Mutations in a minibinder designed against a 2Fe-2S ferredoxin

The target was a 2Fe-2S ferredoxin from Pseudomonadota.

Target sequence: MPTITFITAEGKEHAVTAEIGRSVMEIALEKSIPGVVAECNGSAACATCHCYFDPAFVEAIGPIGEHESDMLDFTASPRRPESRLSCQIRVADALHGMTVRIPAVQ

Starting binder sequence: GLSKRDIERIAEILADRLMELARRLSLRELERIVDRFMRALGLSRAFRRMMIRAMRRLANLPPDEKRREYRKMFKVILFEGDEVYKRRYLNQ

The two are predicted to dock like this:
Amino acid sequence: MPTITFITAEGKEHAVTAEIGRSVMEIALEKSIPGVVAECNGSAACATCHCYFDPAFVEAIGPIGEHESDMLDFTASPRRPESRLSCQIRVADALHGMTVRIPAVQ
Amino acid sequence: GLSKRDIERIAEILADRLMELARRLSLRELERIVDRFMRALGLSRAFRRMMIRAMRRLANLPPDEKRREYRKMFKVILFEGDEVYKRRYLNQ
Repeated sequence: MPTITFITAEGKEHAVTAEIGRSVMEIALEKSIPGVVAECNGSAACATCHCYFDPAFVEAIGPIGEHESDMLDFTASPRRPESRLSCQIRVADALHGMTVRIPAVQ
Repeated sequence: GLSKRDIERIAEILADRLMELARRLSLRELERIVDRFMRALGLSRAFRRMMIRAMRRLANLPPDEKRREYRKMFKVILFEGDEVYKRRYLNQ
């Protein structure tokens, strides 16, 4: 199983093993990563799952859809080029070693 | 469910309406109207809070830019509301 490292807003690292096929958000919730809000329950309404993703994995993560891009303009934390909604990113072998930074505000 | 075309058309109508209301209502009043709309669609408290905060960031934009951002805002709201409807009533 791939290893994904979540970095909290305070800088604390949480390296976890992640089951392939699960969303990054689902893994973070399963592993009780601080700063991840459970209000989304895997819904497309999961604007609280905004995270900053390791730029080295841009190709492995894949392209952003129009709806996700529109939602990222409204998240509480600032949009950056590395911004994605973690509910839209599926765990795969190619993501092994990826870091994911959790914003200070959800 | 709503088609992408339906969402875009309805979002444009809602954005125009909100721009009209903004000429005579305060930002707080506009926030309450949009929040009520989102509540009616079953959208979560977290989602509604996010959109209301976004409205505060958009408040000082020039009118043409604000209209475009309101249209995008309603596209997102309608898309998410349709997703809630499908999960609740259509097991999707």

All structures and outcomes described here were predicted by computation, and none was measured experimentally.

Trial 1 changed binder Ala22 to Ser, and computed binding stayed about the same. Neither side chain at this position in the first helix made a lasting contact with the target, so the added hydroxyl had no partner there. The starting design remained the incumbent, the best design so far.

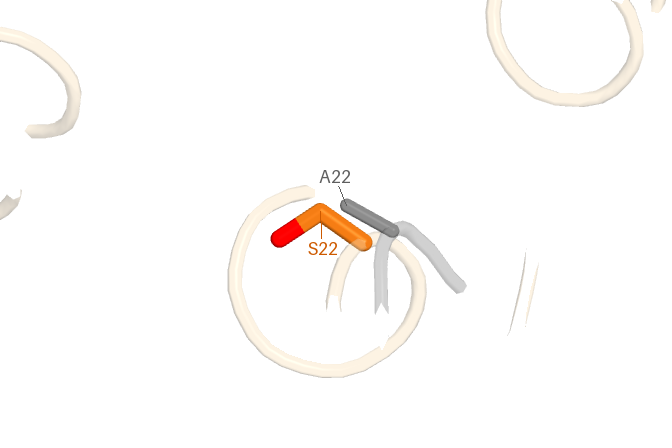
Binder Ala22 to Ser, with the old side chain in gray and the new one in orange; target residues, blue in the close-ups, are too distant to appear here. The close-ups each come from a single predicted structure, whose polar contacts are dashed; the text goes by what most predictions agree on, which may be fewer bonds.

In trial 2, binder Glu83 to Lys left computed binding essentially level. The glutamate, in the fourth helix, had no persistent contact with the target, and the lysine only grazed target Ser43 and Ala44. Neither offers a charged partner, which may be why reversing the charge mattered little. The mutation was not kept.

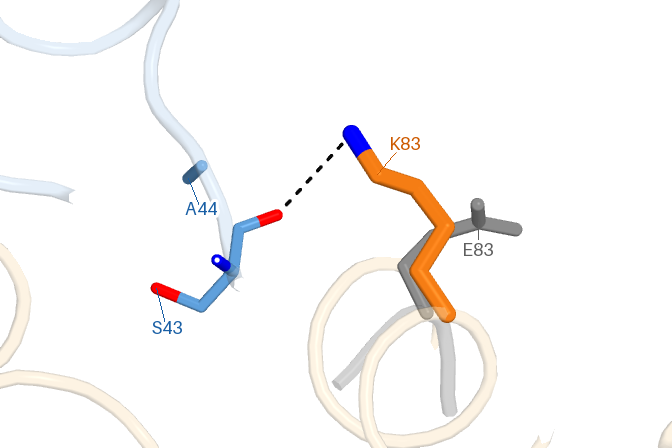
Binder Glu83 to Lys, shown with target Ser43 and Ala44.

Trial 3 replaced binder Asn60 with Glu, with no appreciable change in computed binding. This loop position engaged the target neither as an amide nor as an acid, and the incumbent stood.

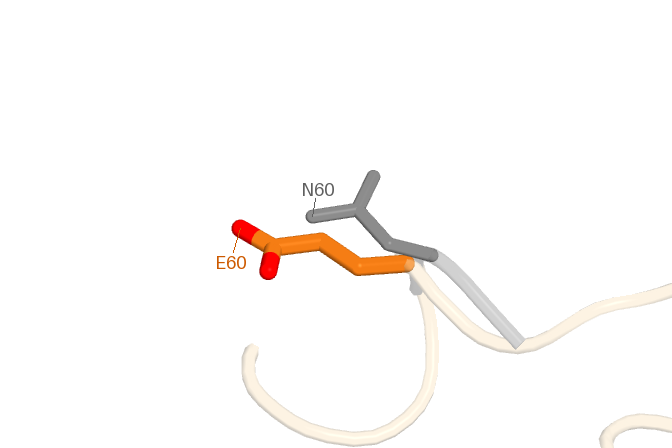
Binder Asn60 to Glu, with no target residue near enough to draw.

Trial 4 combined binder Asp35 to Glu, Phe79 to Val and Glu83 to Lys, and computed binding went up. Position 35, in the second helix, stayed clear of the target. In the fourth helix, Val79 rested against target His67 as the larger phenylalanine had, and Lys83 now brushed the same histidine. The lysine had made little difference alone, and the other mutations were not tested singly, so the gain could not be assigned to any one. All three passed into the new incumbent.

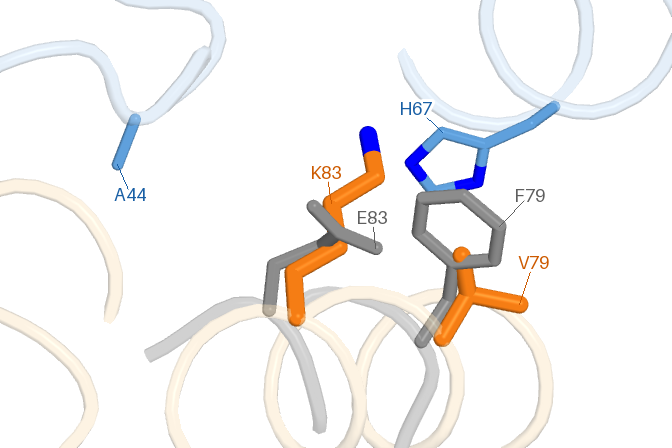
Binder Phe79 to Val and Glu83 to Lys, shown with target Ala44 and His67.

Trial 5 exchanged binder Phe47 for Leu, and computed binding held roughly steady. Both residues, in the third helix, made only slight contact with target Met71, suggesting that an aromatic ring was not required there. Elsewhere, binder Arg57 lost its hydrogen bond to the backbone of target Thr75 and binder Glu80 lost contact with Met71, at no evident net cost. Phe47 was retained.

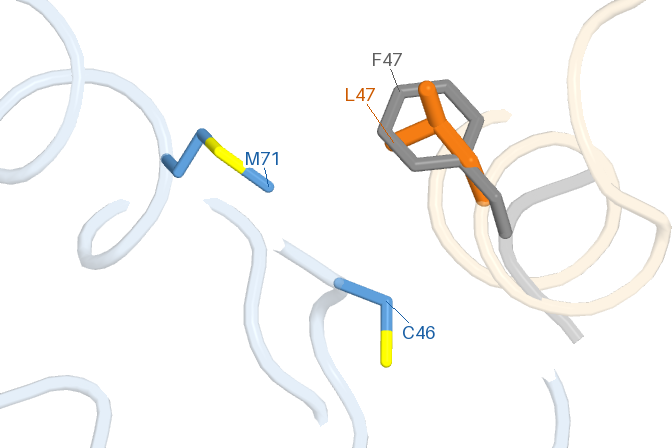
Binder Phe47 to Leu, shown with target Cys46 and Met71.

With binder Glu69 to Met in trial 6, computed binding rose sharply. The glutamate, in the fourth helix, had scarcely reached target Phe74, whereas the methionine packed against it. A flexible, nonpolar side chain suits the surface of an aromatic ring, and the gain probably came from covering Phe74 more fully. Removing a negative charge near the acidic target helix may also have helped. Although binder Glu80 lost its contact with target Met71, this variant became the incumbent.

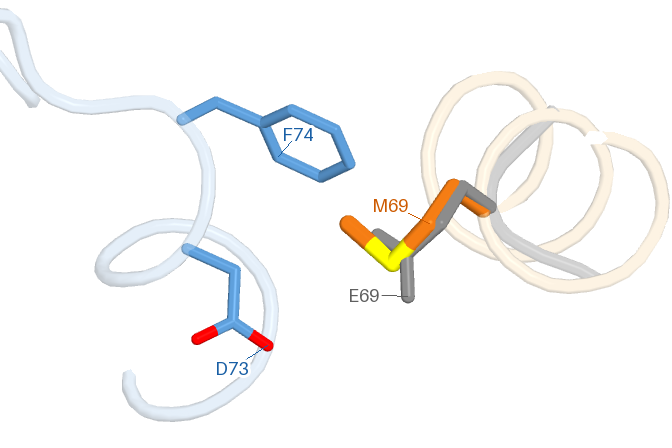
Binder Glu69 to Met, shown with target Asp73 and Phe74.

Trial 7, binder Ile10 to Met, produced no clear shift in computed binding. One hydrophobic residue replaced another in the first helix, and neither held a contact with the target. The incumbent kept Ile10.

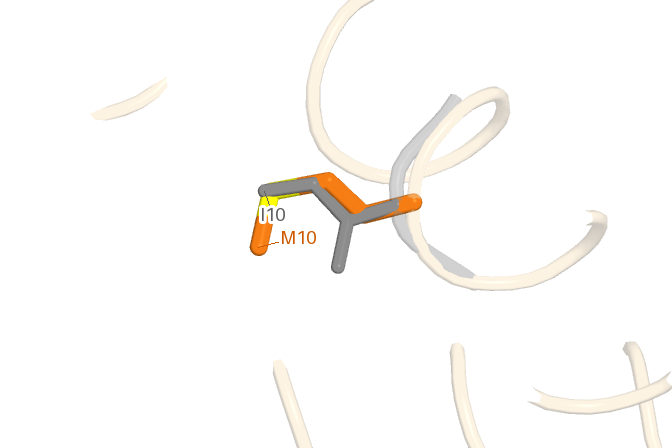
Binder Ile10 to Met, with no target residue within drawing distance.

Trial 8 introduced binder Lys72 to Glu, Val76 to Ala and Glu80 to Leu. Computed binding fell steeply, and the variant could not be placed on the target with confidence, so its own contacts were unknown. In the incumbent, Lys72 formed a salt bridge with target Asp73 and lay against Asp70 and Phe74. Val76 nestled among target His67, Asp70, Met71 and Phe74, while Glu80 hydrogen-bonded to His67 and the Ala45 backbone. Placing an acid beside two aspartates, shrinking a central side chain and removing hydrogen-bond acceptors could each have contributed. None of the mutations was kept.

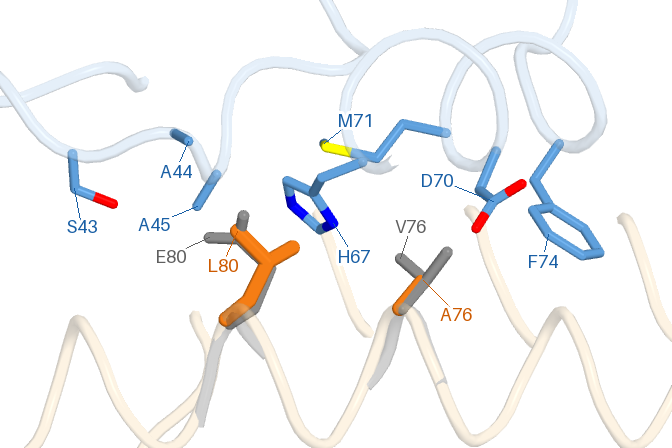
Binder Glu80 to Leu and Val76 to Ala, overlaid on the incumbent's pose, with target Ser43, Ala44, Ala45, His67, Asp70, Met71 and Phe74.

In trial 9, binder Arg36 was changed to Asp, and computed binding increased. Neither residue, in the second helix, had a stable contact with the target, although binder Phe47 now settled against target Met71. A small adjustment of the binder's helices was possible, but the contacts at the mutated site did not explain the gain. Asp36 was carried forward in the new incumbent.

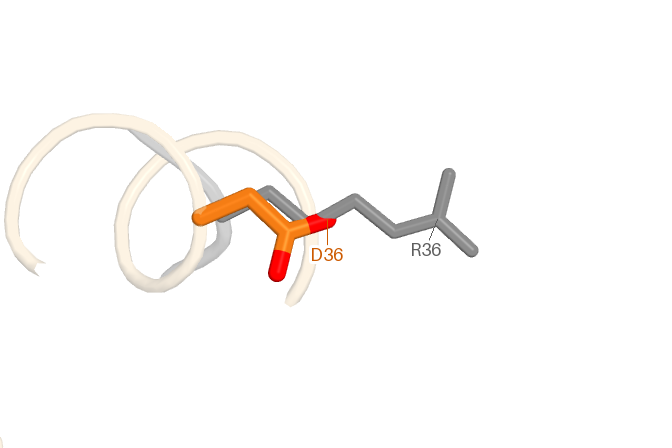
Binder Arg36 to Asp, with no target residue close enough to show.

Trial 10 converted binder Lys72 to Gly, and computed binding dropped by a wide margin. The lysine had served two purposes: its amino group paired with target Asp73, and its long side chain packed along Asp70, Asp73 and Phe74. Glycine kept only a faint contact with Phe74. The lost interactions were a likely cause, though glycine also tends to destabilize helices. The incumbent was unchanged.

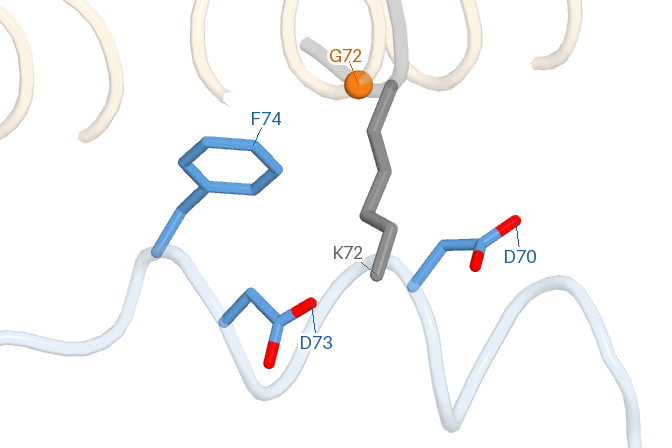
Binder Lys72 to Gly, shown with target Asp70, Asp73 and Phe74.

Computed binding was little affected in trial 11, which changed binder Asp82 to Asn. Although this position lies in the fourth helix, neither side chain engaged the target, and removing the charge brought no apparent benefit. Asp82 stayed.

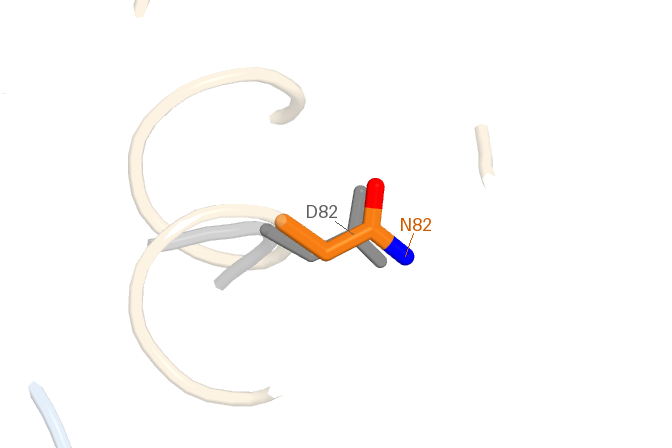
Binder Asp82 to Asn, with no target residue in drawing range.

Trial 12 substituted Ala for binder Lys72, and computed binding went down markedly. Alanine still packed against target Phe74, but the salt bridge to Asp73 and the packing against both aspartates were gone. Because alanine favors helices, backbone flexibility alone was unlikely to account for the earlier glycine result. Both losses pointed to the lysine's reach and positive charge, without separating the two. Lys72 was retained.

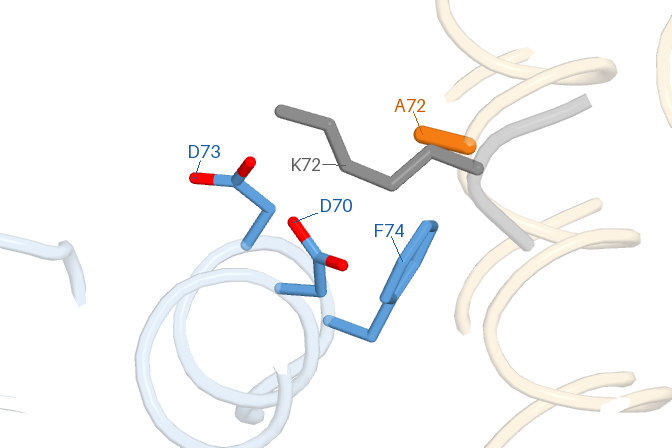
Binder Lys72 to Ala, shown with target Asp70, Asp73 and Phe74.

Trial 13 brought together binder Phe47 to Tyr, Val76 to Ala and Glu80 to Lys, and the result was a large fall in computed binding. Tyr47 lay against target Ala45 instead of Met71. Ala76 kept only a marginal contact with Met71 from the valine's broad footprint, and Lys80 touched Ala45 but lost the hydrogen bond to His67. Binder Arg57 gained contact with target Ala76, but binder Met50 no longer packed on Phe74, nor Lys72 on Asp70 and Asp73. The interface appeared to have loosened beyond the mutated sites, with no single mutation identifiable as the cause. The variant was set aside.

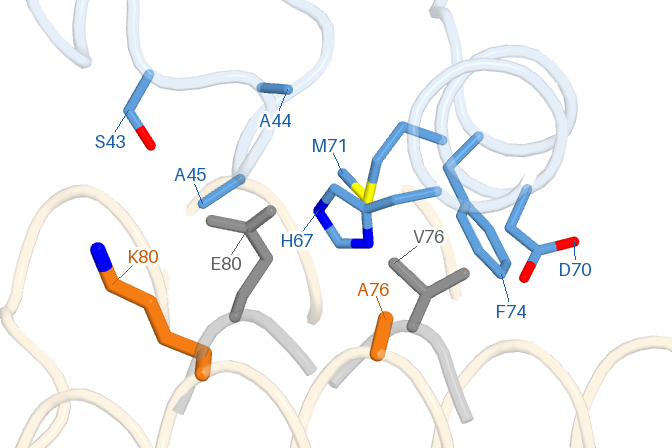
Binder Glu80 to Lys and Val76 to Ala, shown with target Ser43, Ala44, Ala45, His67, Asp70, Met71 and Phe74.

In trial 14, binder Arg49 to His, Met50 to Ala and Glu80 to Leu together lowered computed binding. His49 did not maintain the arginine's salt bridge with target Glu39. Met50, in the third helix, had spanned target Ala47, Met71, Phe74 and Thr75, whereas alanine only skimmed Ala47 and Phe74. Leu80 preserved the packing against Ala45 and His67 but could not hydrogen-bond to the histidine. Lost packing and lost polar contacts were both plausible causes, and the incumbent stood.

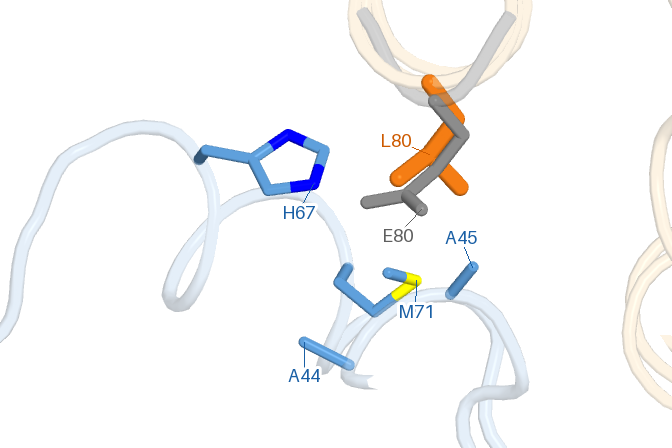
Binder Glu80 to Leu, shown with target Ala44, Ala45, His67 and Met71.

Trial 15 made the binder mutations Phe47 to Leu, Arg49 to Ala and Arg53 to Leu, and computed binding was about unchanged. Leu47 met target Met71 only lightly, and Leu53 gave up a glancing contact with Gln106. Target Glu39 lost both its salt bridge with position 49 and its contact with binder Ala46. These interactions therefore seemed dispensable, at least in this combination, which suggested that the preceding decline owed more to position 50 or 80. The mutations were not adopted.

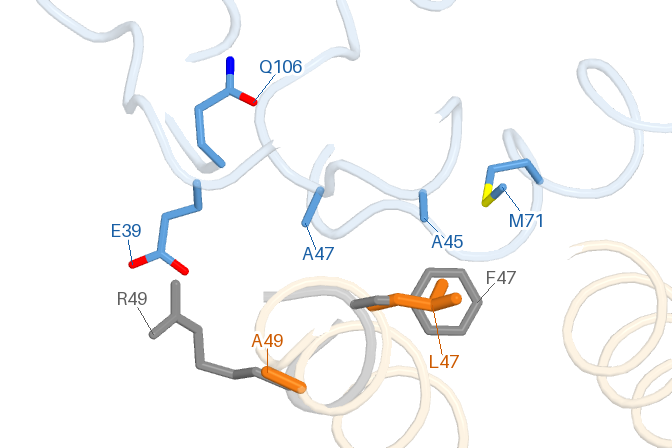
Binder Phe47 to Leu and Arg49 to Ala, shown with target Glu39, Ala45, Ala47, Met71 and Gln106.

Trial 16 changed binder Lys4 to Phe, Met50 to Glu and Val79 to Asn, and computed binding decreased greatly. Position 4, in the first helix, lost its salt bridge with target Glu66. Glu50 lay against target Thr48 in place of the methionine's partners, consistent with a carboxylate being poorly suited to the largely nonpolar patch around Met71 and Phe74. Asn79 still contacted His67. The individual contributions were not resolved, and the incumbent was kept.

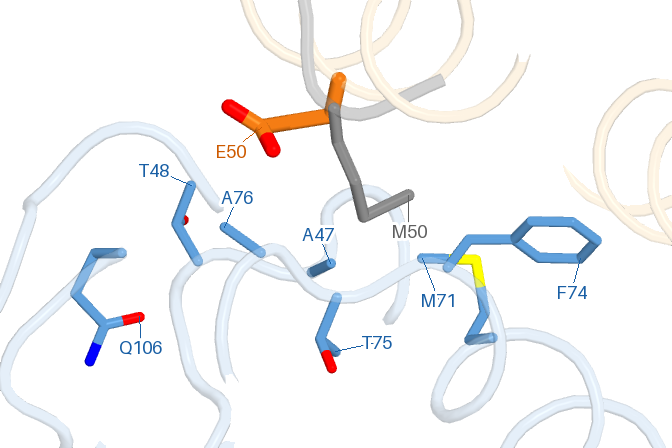
Binder Met50 to Glu, shown with target Ala47, Thr48, Met71, Phe74, Thr75, Ala76 and Gln106.

The best design overall was the one from trial 9, carrying Asp35 to Glu, Arg36 to Asp, Glu69 to Met, Phe79 to Val and Glu83 to Lys. Its computed binding was far above that of the starting design, and its interface was predicted with confidence.

Final binder sequence: GLSKRDIERIAEILADRLMELARRLSLRELERIVEDFMRALGLSRAFRRMMIRAMRRLANLPPDEKRRMYRKMFKVILVEGDKVYKRRYLNQ

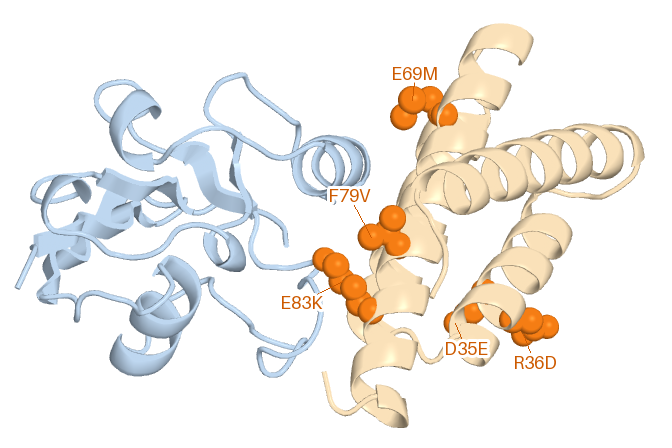
The whole final complex, with the target in pale blue, the binder in pale orange and the side chains that differ from the start as orange spheres.

The predictions favored a binder whose third and fourth helices enclosed target Phe74 and neighboring Met71 with nonpolar side chains. Binder Met50, Met51, Ala54, Met69, Met73 and Val76 surrounded Phe74, and methionine in place of glutamate at position 69 gave the largest computed gain. Every variant that shortened Val76 or replaced Met50 lowered computed binding, though always alongside other mutations.

Along the target's acidic helix, the predictions favored long, positively charged side chains. The firmest case was binder Lys72, paired with target Asp73, where alanine and glycine were each costly. Binder Lys75 bridged target Glu66 and Asp70, and Lys4 also paired with Glu66, but neither was tested alone. Near target His67, valine sufficed at binder position 79, and the hydrogen-bonding Glu80 appeared worth keeping, again on evidence from combined mutations. Leucine was tolerated at binder position 47, and the salt bridge to target Glu39 seemed optional. The changes to avoid, according to the predictions, were shortening Lys72, thinning the packing around Met71 and Phe74, and placing acidic side chains against that patch.